# Editing an antibody Fv against the PB1 domain of rice IAA9

Target, the PB1 domain of auxin-responsive protein IAA9 from Oryza sativa subsp. japonica: ANYVKVKKEGDAIGRKVDLALHSSYDELAATLARMFPTNDHQGEKKMANDDHGDAAGPVVTYEDGDGDWMLVGDVPWDDFARSVKRLKILG

Starting antibody Fv: VH: EVQLQQSGPELVKPGASVKISCKASGYTSTDYSMNWMKQSPEKSLEWIGEIFPGDGKTTDNQKFKAKATLTVDKSSSTAYMQLKSLTSEDSAVYYCARIPRYYWGQGTSVTVSS VL: DIVLTQSPASLAVSLGQRATISCRASESLRLLSIYVLQWYQQKPGQPPKVLIYAASLLRSGVPARFSGSGSGTDFSLNIHPVEEDDIAMYFCQQLRSSPLTFGGGTKLEIK

The predicted pose of the binder on its target:
């Protein structure tokens, strides 16, 4: 197990994600979407018939090994999984 | 100051091997991967792979798997790339880079002359 | 492998005008709420320098006349107004998946 704390801005309570159960950013994104659903994700995913112009999700940042906050996606998955201390979902 | 200092130019014969070094300073080298890129004379860039100095693990571009071997010496904060069985197609400028925050070495020119 | 196709290969622009460089990806570069595409400037004899990350975010110290836009598979780098210091090669790069790949480059010249 490799638990990482996740907190959404404005939420009183954080959660945990077990990164050992994830092997890609796509898997992490699915987990975060499930843990932090939005009002418009039902039905309004729309069969979005293309994947451009549909990135309405929140910005996710992570604290790296130096304590700096970085943008999730700034490195390949293997780099991220080795360095992440915790996650913060903005907005 | 984050700096990546690469070894100097190499002029080598076909069939030989060369080992390029990249010395990191200004940060804790075991906290970040080291990436290697090839820039051909026509300016195209290709990612060769990366190495994690903390555990020595590599992720390689399959295209370069038989050509390049990545290693690291943690005590000297120095990463290495060995290129073997050199041909004229290997003549290029090679860069090391730390992808997070995007620090690049100055480049190492390798010229394979027949 | 994700293929990045840049266009044009070469571009000549008058000082003070707009330069637009296109990068098209063979598959979506979306990751969560961002697009994982970087733009680089490379002057002769120098390593590449990052201008834009996450498709549209300006790297610290880069002049505001550089901007990035796009989504999904279609991205652009804009330079407005073009200055003499902008003569360089420009590359896009994706970090969405391994192997990391680059566009073929665009040479910008002043006409």
């Amino acid at each position: 197990a490799n638990y990482v704390k996740v907190k959404k801005e404005g939420d009183a309570i954080g959660r945990k994600v077990d990164l050992a159960l994830h092997s890609s950013y796509d898997e992490l994104a699915a987990t975060l979407a499930r843990m932090f659903p939005t009002n418009d994700h039902q039905g309004e995913k729309k069969m979005a018939n293309d994947d451009h112009g549909d990135a309405a999700g929140p910005v996710v940042t992570y604290e790296d090994g130096d304590g700096d906050w970085m943008l999730v996606g700034d490195v390949p998955w293997d780099d991220f999984a080795r360095s992440v201390k915790r996650l913060k979902i903005l907005g | 100051e984050v700096q990546l200092q690469q070894s100097g130019p190499e002029l080598v014969k076909p069939g030989a091997s060369v080992k390029i070094s990249c010395k990191a300073s200004g940060y804790t080298s075991t906290d970040y991967s080291m990436n290697w890129m090839k820039q051909s004379p026509e300016k195209s860039l290709e990612w060769i792979g990366e190495i994690f100095p903390g555990d020595g693990k590599t992720t390689d571009n399959q295209k370069f798997k038989a050509k390049a071997t990545l290693t690291v010496d943690k005590s000297s904060s120095t990463a290495y790339m060995q290129l073997k069985s050199l041909t004229s197609e290997d003549s290029a400028v090679y860069y090391c880079a730390r992808i997070p925050r995007y620090y690049w070495g100055q480049g190492t020119s390798v010229t394979v002359s027949s | 492998d994700i293929v990045l196709t840049q266009s044009p290969a070469s571009l000549a622009v008058s000082l003070g005008q707009r330069a637009t460089i296109s990068c098209r990806a063979s598959e979506s570069l979306r990751l969560l709420s961002i697009y994982v595409l970087q733009w680089y400037q490379q002057k002769p004899g120098q390593p590449p320098k990052v201008l834009i990350y996450a498709a549209s975010l300006l790297r610290s110290g880069v002049p505001a006349r550089f901007s990035g836009s796009g989504s999904g598979t279609d991205f652009s780098l804009n330079i407005h107004p073009v200055e003499e210091d902008d003569i360089a090669m420009y590359f896009c790069q994706q970090l969405r998946s391994s192997p990391l790949t680059f566009g073929g480059g665009t040479k910008l010249e002043i006409k």

The site is largely acidic. The heavy chain faces target Asp64, Asp66, Asp68 and a helix bearing Asp78, Asp79 and Arg82. The light chain covers target Tyr25, Asp26, the Gly53–Val60 stretch and Leu71–Pro76.

All structures and binding effects here are computed, not measured. Numbering is sequential along each chain. Each mutant is made from, and compared with, the best design so far, called the incumbent.

## 1. Heavy-chain Tyr32 and Asp55

Heavy-chain Tyr32 to Val replaces a hydrogen-bond partner of target Asp64 and Asp66, while heavy-chain Asp55 to Phe replaces a salt-bridge partner of target Arg82. The mutant is predicted to bind far worse. No reliable complex emerges, plausibly because neither hydrophobic side chain can satisfy these charged groups.

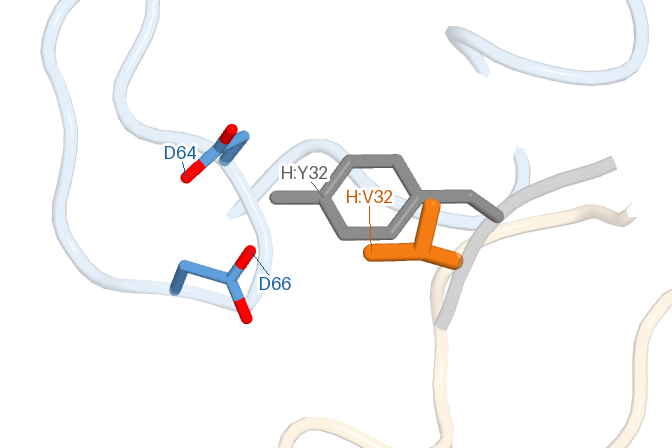
Heavy-chain Tyr32 to Val near target Asp64 and Asp66, with the old side chain gray, the new one orange and target residues blue. Here and below, any dashes link polar atoms that lie close in one sampled model; the text counts only contacts that most of the models share.

## 2. Heavy-chain Tyr32 and Pro100

Heavy-chain Tyr32, beside target Asp64 and Asp66, changes to Arg, and heavy-chain Pro100, resting on target Val75, changes to Ser. The pair is predicted to bind much more tightly and becomes the incumbent. The arginine forms salt bridges with target Asp64 and Asp79 and hydrogen bonds with Tyr62 and Ser83, whereas the serine only grazes the target. Positive charge likely suits this acidic patch, although replacing proline may also help by relaxing CDR-H3.

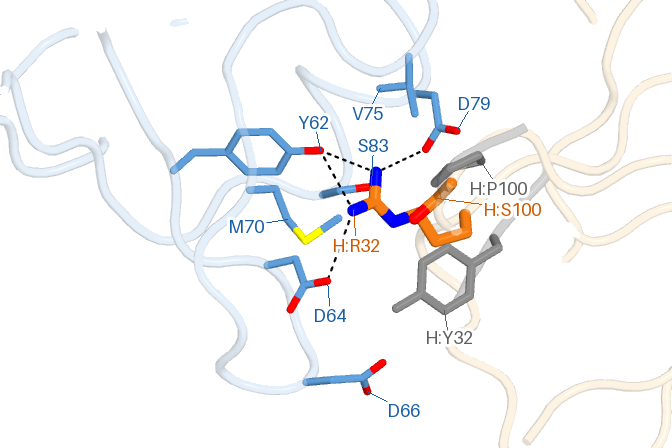
Heavy-chain Tyr32 to Arg and Pro100 to Ser, with target Tyr62, Asp64, Val75, Asp79 and Ser83.

## 3. Heavy-chain Asp55 and light-chain Arg30

Heavy-chain Asp55 to Asn neutralizes the partner of target Arg82. Light-chain Arg30 to Lys alters a residue that brushes target Asp54 and Ala55. In silico, the mutant underperforms badly. The asparagine hardly reaches target Arg82 and the lysine stays peripheral, making the lost salt bridge a likely, though not isolated, cause.

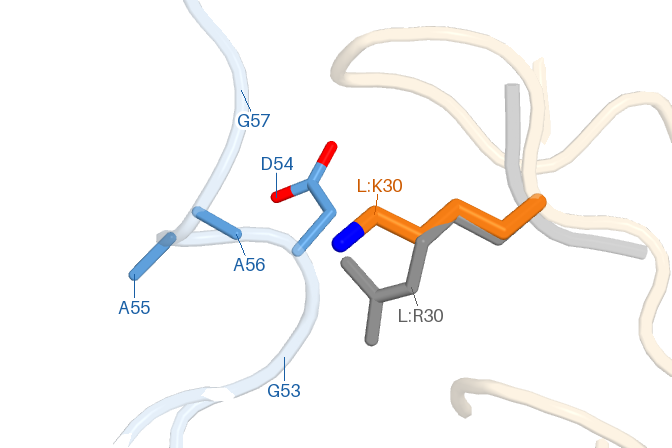
Light-chain Arg30 to Lys beside target Asp54, Ala55 and Ala56.

## 4. Heavy-chain Arg32 and light-chain Leu100

Heavy-chain Arg32, which bridges target Asp64 and Asp79, reverts to Tyr, and light-chain Leu100, lying against target Pro76, changes to Thr. Together the edits are predicted to be harmless, and the incumbent stays. The tyrosine hydrogen-bonds to target Asp66, the threonine makes no lasting contact, and heavy-chain Asn35 gains a hydrogen bond to target Asp79. The arginine therefore cannot take sole credit for mutant 2.

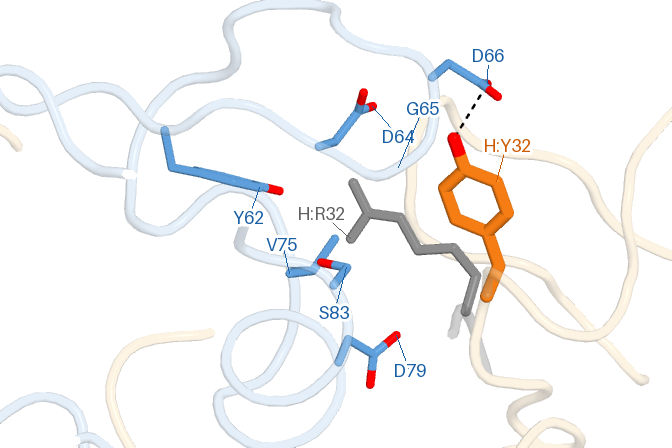
Heavy-chain Arg32 to Tyr among target Asp64, Asp66, Asp79 and Ser83.

## 5. Heavy-chain Ser33 and light-chain Ile34

The edits are heavy-chain Ser33 to Val, at a hydrogen bond to target Asp79, and light-chain Ile34 to Phe, against target Leu71. Predicted binding is far weaker. With no dependable structure to inspect, the missing hydroxyl and crowding by the new ring are both possible causes.

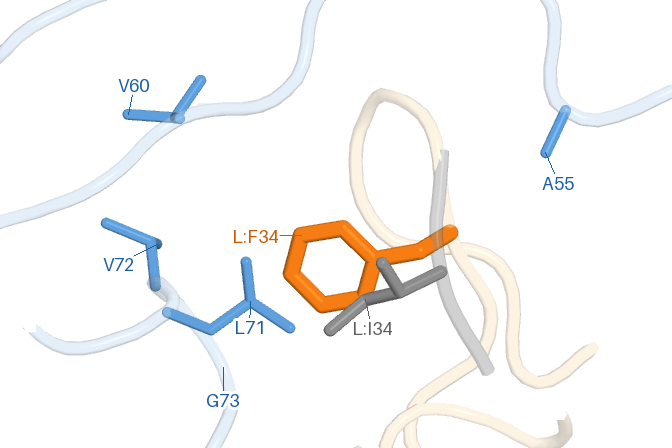
Light-chain Ile34 to Phe near target Leu71, Val72 and Gly73.

## 6. Heavy-chain Arg101 and light-chain Leu32

Heavy-chain Arg101 to Leu removes the partner of target Asp64, Asp66 and Asp68. Light-chain Leu32 to Tyr enlarges a side chain nestled against target Ala29 and Val60. This combination is predicted to be very harmful. The complex cannot be modelled with confidence, perhaps because a charged anchor disappears while the light chain must accommodate extra bulk.

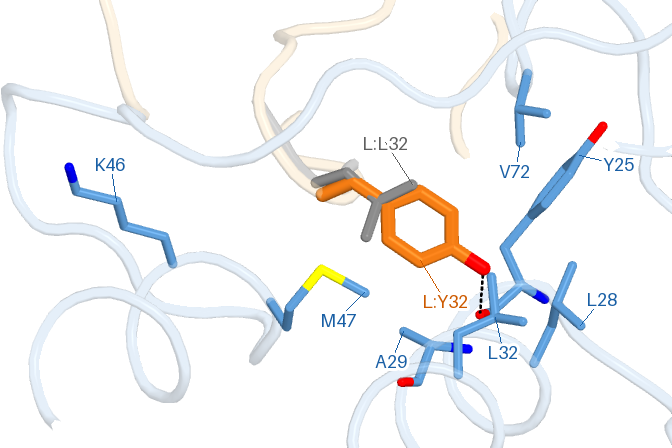
Light-chain Leu32 to Tyr near target Tyr25, Leu28 and Ala29.

## 7. Heavy-chain Ser33 and Arg101

Heavy-chain Ser33, bonded to target Asp79, changes to Arg, while heavy-chain Arg101 at the target's Asp64–Asp68 cluster changes to Tyr. The mutant is predicted to bind much worse. Its placement on the target is uncertain, but moving the positive charge may overfill the serine's space while leaving target Asp68 unpaired.

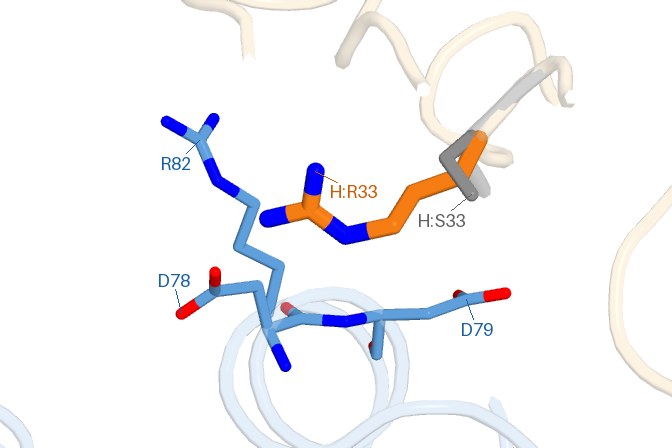
Heavy-chain Ser33 to Arg, laid onto the earlier design's pose, with target Asp78, Asp79 and Arg82.

## 8. Heavy-chain Asp31 and light-chain Leu32

Heavy-chain Asp31 to Thr replaces a residue touching target Arg82 and paired with Lys85. Light-chain Leu32 to Tyr again alters the contact with target Ala29 and Val60. Predicted binding is essentially unchanged, so neither edit is kept. The binder shifts: the tyrosine meets target Leu32, Ala33, Thr38, Val60 and Ile89, and the threonine's backbone bonds to target Ser83. The ring can apparently fit, with rearrangement, when heavy-chain Arg101 remains.

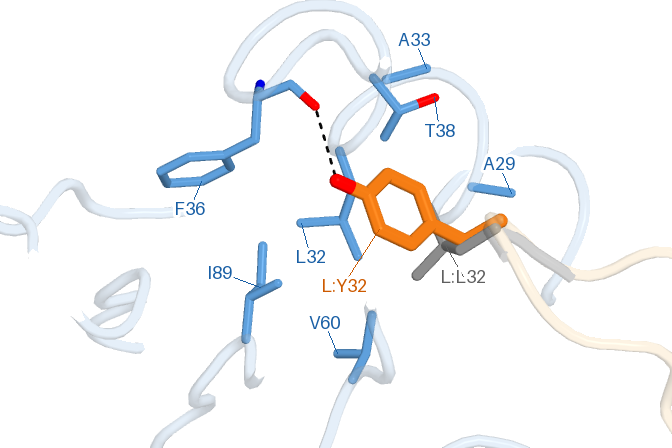
Light-chain Leu32 to Tyr, with the old binder laid onto the new pose, among target Ala29, Phe36, Val60 and Ile89.

## 9. Heavy-chain Tyr27 and light-chain Ser33

Heavy-chain Tyr27, hydrogen-bonded to target Asp66, changes to Gln. Light-chain Ser33, bonded to the target backbone at Gly57–Val59, changes to Leu. The mutant underperforms by a wide margin in silico. The glutamine loses steady contact, and the leucine touches target Gly57 and Pro58 without hydrogen bonding. Lost polar contacts on both chains probably contribute.

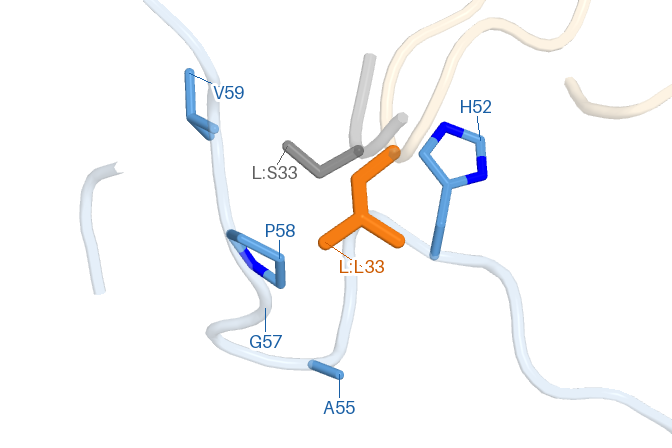
Light-chain Ser33 to Leu beside target Gly57, Pro58 and Val59.

## 10. Heavy-chain Arg101 and light-chain Arg30

Heavy-chain Arg101 to Leu, at the target's Asp64–Asp68 cluster, is now paired with light-chain Arg30 to Lys, on the fringe of target Asp54 and Ala55. The result is predicted to bind more weakly. The leucine finds no stable partner, and the lysine's new bond to the backbone of target Ala55 seems insufficient to offset the lost salt bridges. The lysine also appears in mutant 3, so it may carry its own cost.

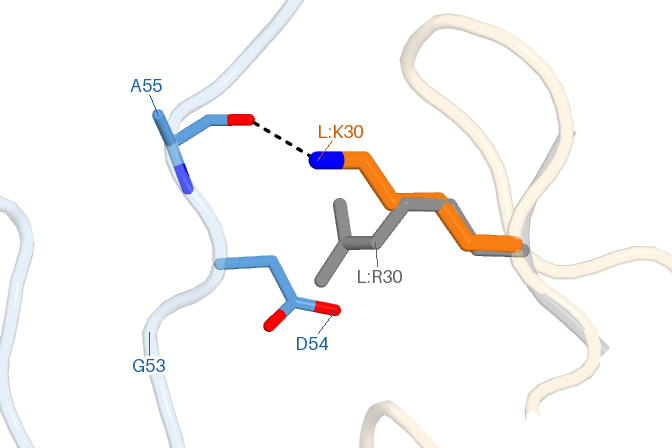
Light-chain Arg30 to Lys with target Gly53, Asp54 and Ala55.

## 11. Light-chain Leu95 and Ser97

Light-chain Leu95, which lies on target Val75 and Pro76, changes to His, and light-chain Ser97, which has no regular partner, changes to Lys. The edits are predicted to be helpful, and both carry forward. The histidine keeps the packing and adds hydrogen bonds to the target backbone at Gly73 and Asp74, while the lysine pairs with target Asp26. Either addition could explain the gain.

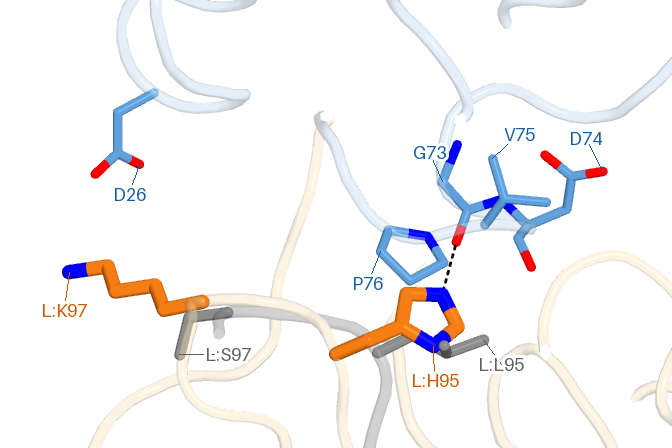
Light-chain Leu95 to His and Ser97 to Lys, with target Asp26 and Gly73–Pro76.

## 12. Heavy-chain Ser29 and light-chain Leu100

Heavy-chain Ser29 to Arg lengthens a hydrogen-bond partner of target Asp66, and light-chain Leu100 to Glu puts a charge beside target Pro76. The mutant performs on a par with the incumbent in silico and is set aside. The arginine forms a salt bridge with target Asp66, but the glutamate scarcely meets Pro76, and the bridge from heavy-chain Arg101 to target Asp64 disappears. Gains and losses may cancel.

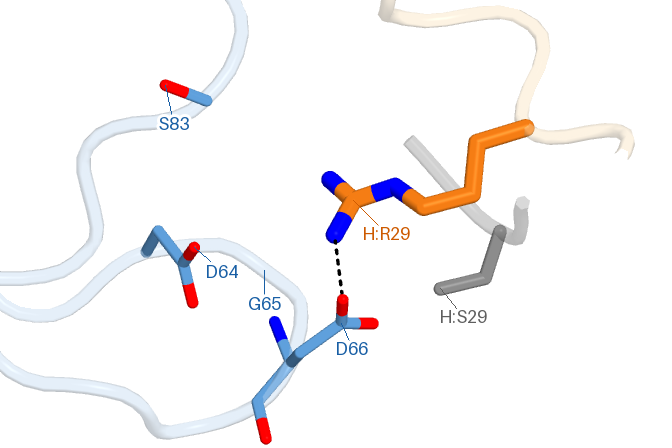
Heavy-chain Ser29 to Arg, with the old binder laid onto the new pose, near target Gly65 and Asp66.

## 13. Heavy-chain Thr30 and Ser100

Heavy-chain Thr30, against target Ser83, and heavy-chain Ser100, against target Val75 and Asp79, both change to His. This mutant is predicted to bind better and takes over as incumbent. Heavy-chain His30 spans target Asp64, Gly65 and Ser83, whereas heavy-chain His100 makes only glancing contacts. Broader packing may be responsible, though the two edits are not separated.

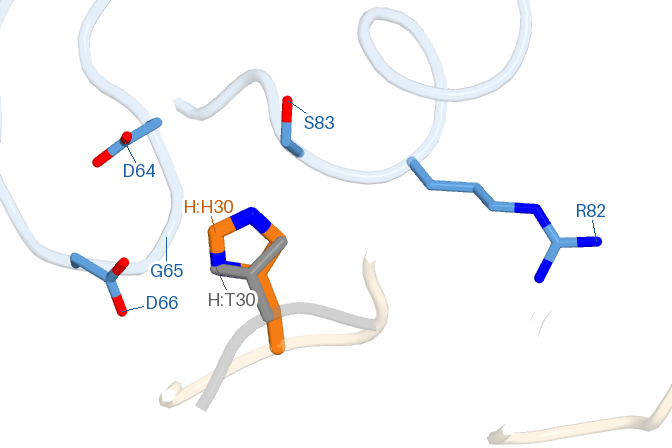
Heavy-chain Thr30 to His near target Asp64, Gly65 and Ser83.

## 14. Heavy-chain Thr59 and Arg101

Heavy-chain Thr59 to Val alters a marginal contact with target Asp78. Heavy-chain Arg101 to Val removes a residue now salt-bridged only to target Asp68. The pair is predicted to be harmless but brings no gain, leaving the incumbent in place. Heavy-chain Val59 settles against target Asp78, while heavy-chain Val101 disengages. The arginine may matter less with just one bridge, or the new packing may compensate.

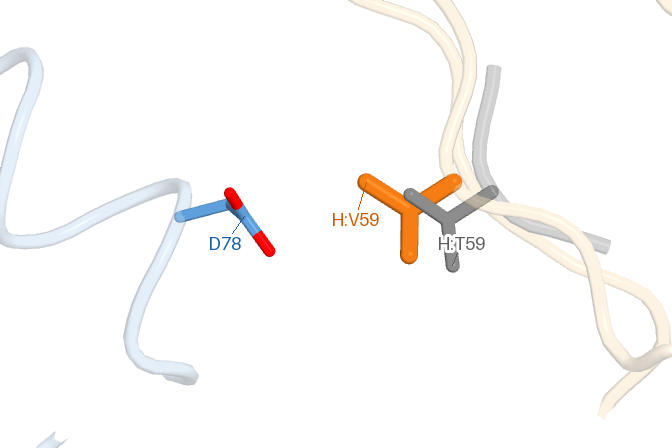
Heavy-chain Thr59 to Val beside target Asp78.

## 15. Heavy-chain Phe52 and His100

Heavy-chain Phe52, lying across target Asp78, Asp79 and Arg82, changes to Tyr. Heavy-chain His100, loosely touching target Asp64, Met70, Asp74 and Val75, reverts to Ser. The mutant is predicted to bind far more weakly. The tyrosine gains hydrogen bonds to target Asp79 and the serine rests on Val75, so the contacts do not explain the drop. Burying the added hydroxyl may be costly, or the histidine may matter more than it appears to.

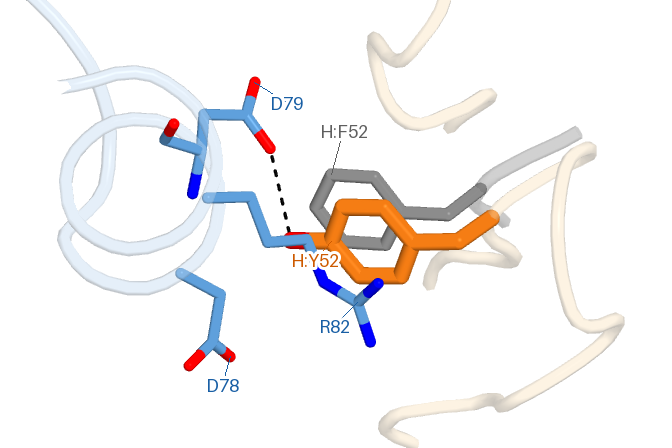
Heavy-chain Phe52 to Tyr against target Asp78, Asp79 and Arg82.

## 16. Heavy-chain Phe52 and light-chain Ser33

Lys replaces both heavy-chain Phe52, on the target's Asp78–Arg82 helix, and light-chain Ser33, bonded to the backbone of target Pro58. The substitutions are predicted to be harmful. Heavy-chain Lys52 touches target Asp78 and Arg82 without forming a salt bridge, and light-chain Lys33 lies along uncharged target residues from Ala55 to Val59. Neither charge finds a partner, which probably accounts for some of the loss.

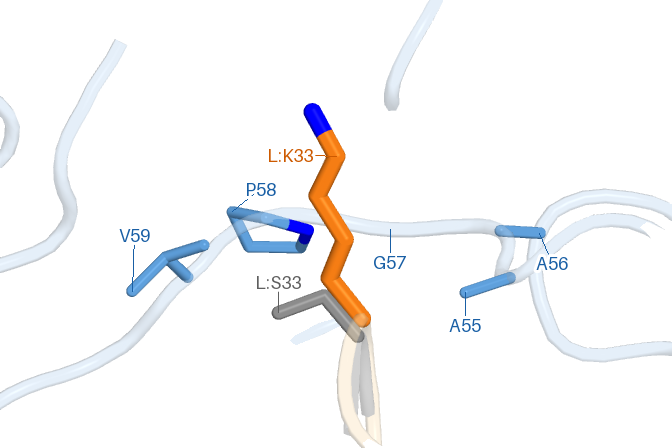
Light-chain Ser33 to Lys along target Ala55–Val59.

## 17. Heavy-chain Arg32 and Ser33

Heavy-chain Arg32 to Ser replaces the partner of target Asp64 and Asp66, and heavy-chain Ser33 to Leu replaces the hydroxyl bonded to target Asp79. The mutant underperforms in silico. The new serine makes little contact, while the leucine lies on the helix and heavy-chain Phe52 loses its contacts with target Asp78 and Asp79. Lost salt bridges and crowding are both plausible causes.

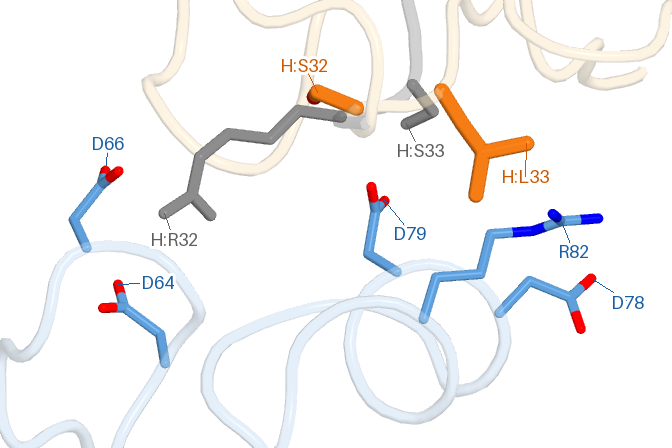
Heavy-chain Arg32 to Ser and Ser33 to Leu, with target Asp64, Asp66, Asp78, Asp79 and Arg82.

## The best design and what the target favors

Mutant 13 is the best overall, with a confidently modelled interface and far better predicted binding than the start. It carries heavy-chain Thr30 to His, Tyr32 to Arg and Pro100 to His, plus light-chain Leu95 to His and Ser97 to Lys.

Its sequence: VH: EVQLQQSGPELVKPGASVKISCKASGYTSHDRSMNWMKQSPEKSLEWIGEIFPGDGKTTDNQKFKAKATLTVDKSSSTAYMQLKSLTSEDSAVYYCARIHRYYWGQGTSVTVSS VL: DIVLTQSPASLAVSLGQRATISCRASESLRLLSIYVLQWYQQKPGQPPKVLIYAASLLRSGVPARFSGSGSGTDFSLNIHPVEEDDIAMYFCQQHRKSPLTFGGGTKLEIK

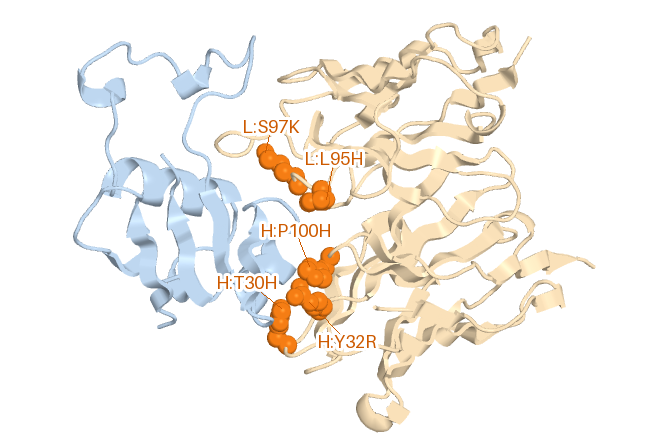
The final complex, with the target pale blue, the binder pale orange and side chains that differ from the start as orange spheres.

The predictions favor cationic or hydrogen-bonding side chains facing target Asp64, Asp66 and Asp68. Heavy-chain Arg32 and Arg101 supply these, with heavy-chain His30 packed alongside, although each arginine is replaceable in one context. At the target's Asp78–Arg82 helix, the preferred heavy-chain set is a small polar Ser33, an aromatic Phe52 and an acidic Asp55 opposite target Arg82.

On the light chain, the predictions favor a small Ser33 bonding to the target backbone, hydrophobic Leu32 and Ile34 against target Val60 and Leu71, and a His95 that both packs and hydrogen-bonds along target Gly73–Pro76. Positive charge suits target Asp26, which light-chain Arg96 pairs with in the final model.

Because every mutant combines two edits, these preferences remain inferences. They argue against enlarging Ser33 on either chain, replacing heavy-chain Phe52, neutralizing heavy-chain Asp55 or adding charges that have no partner.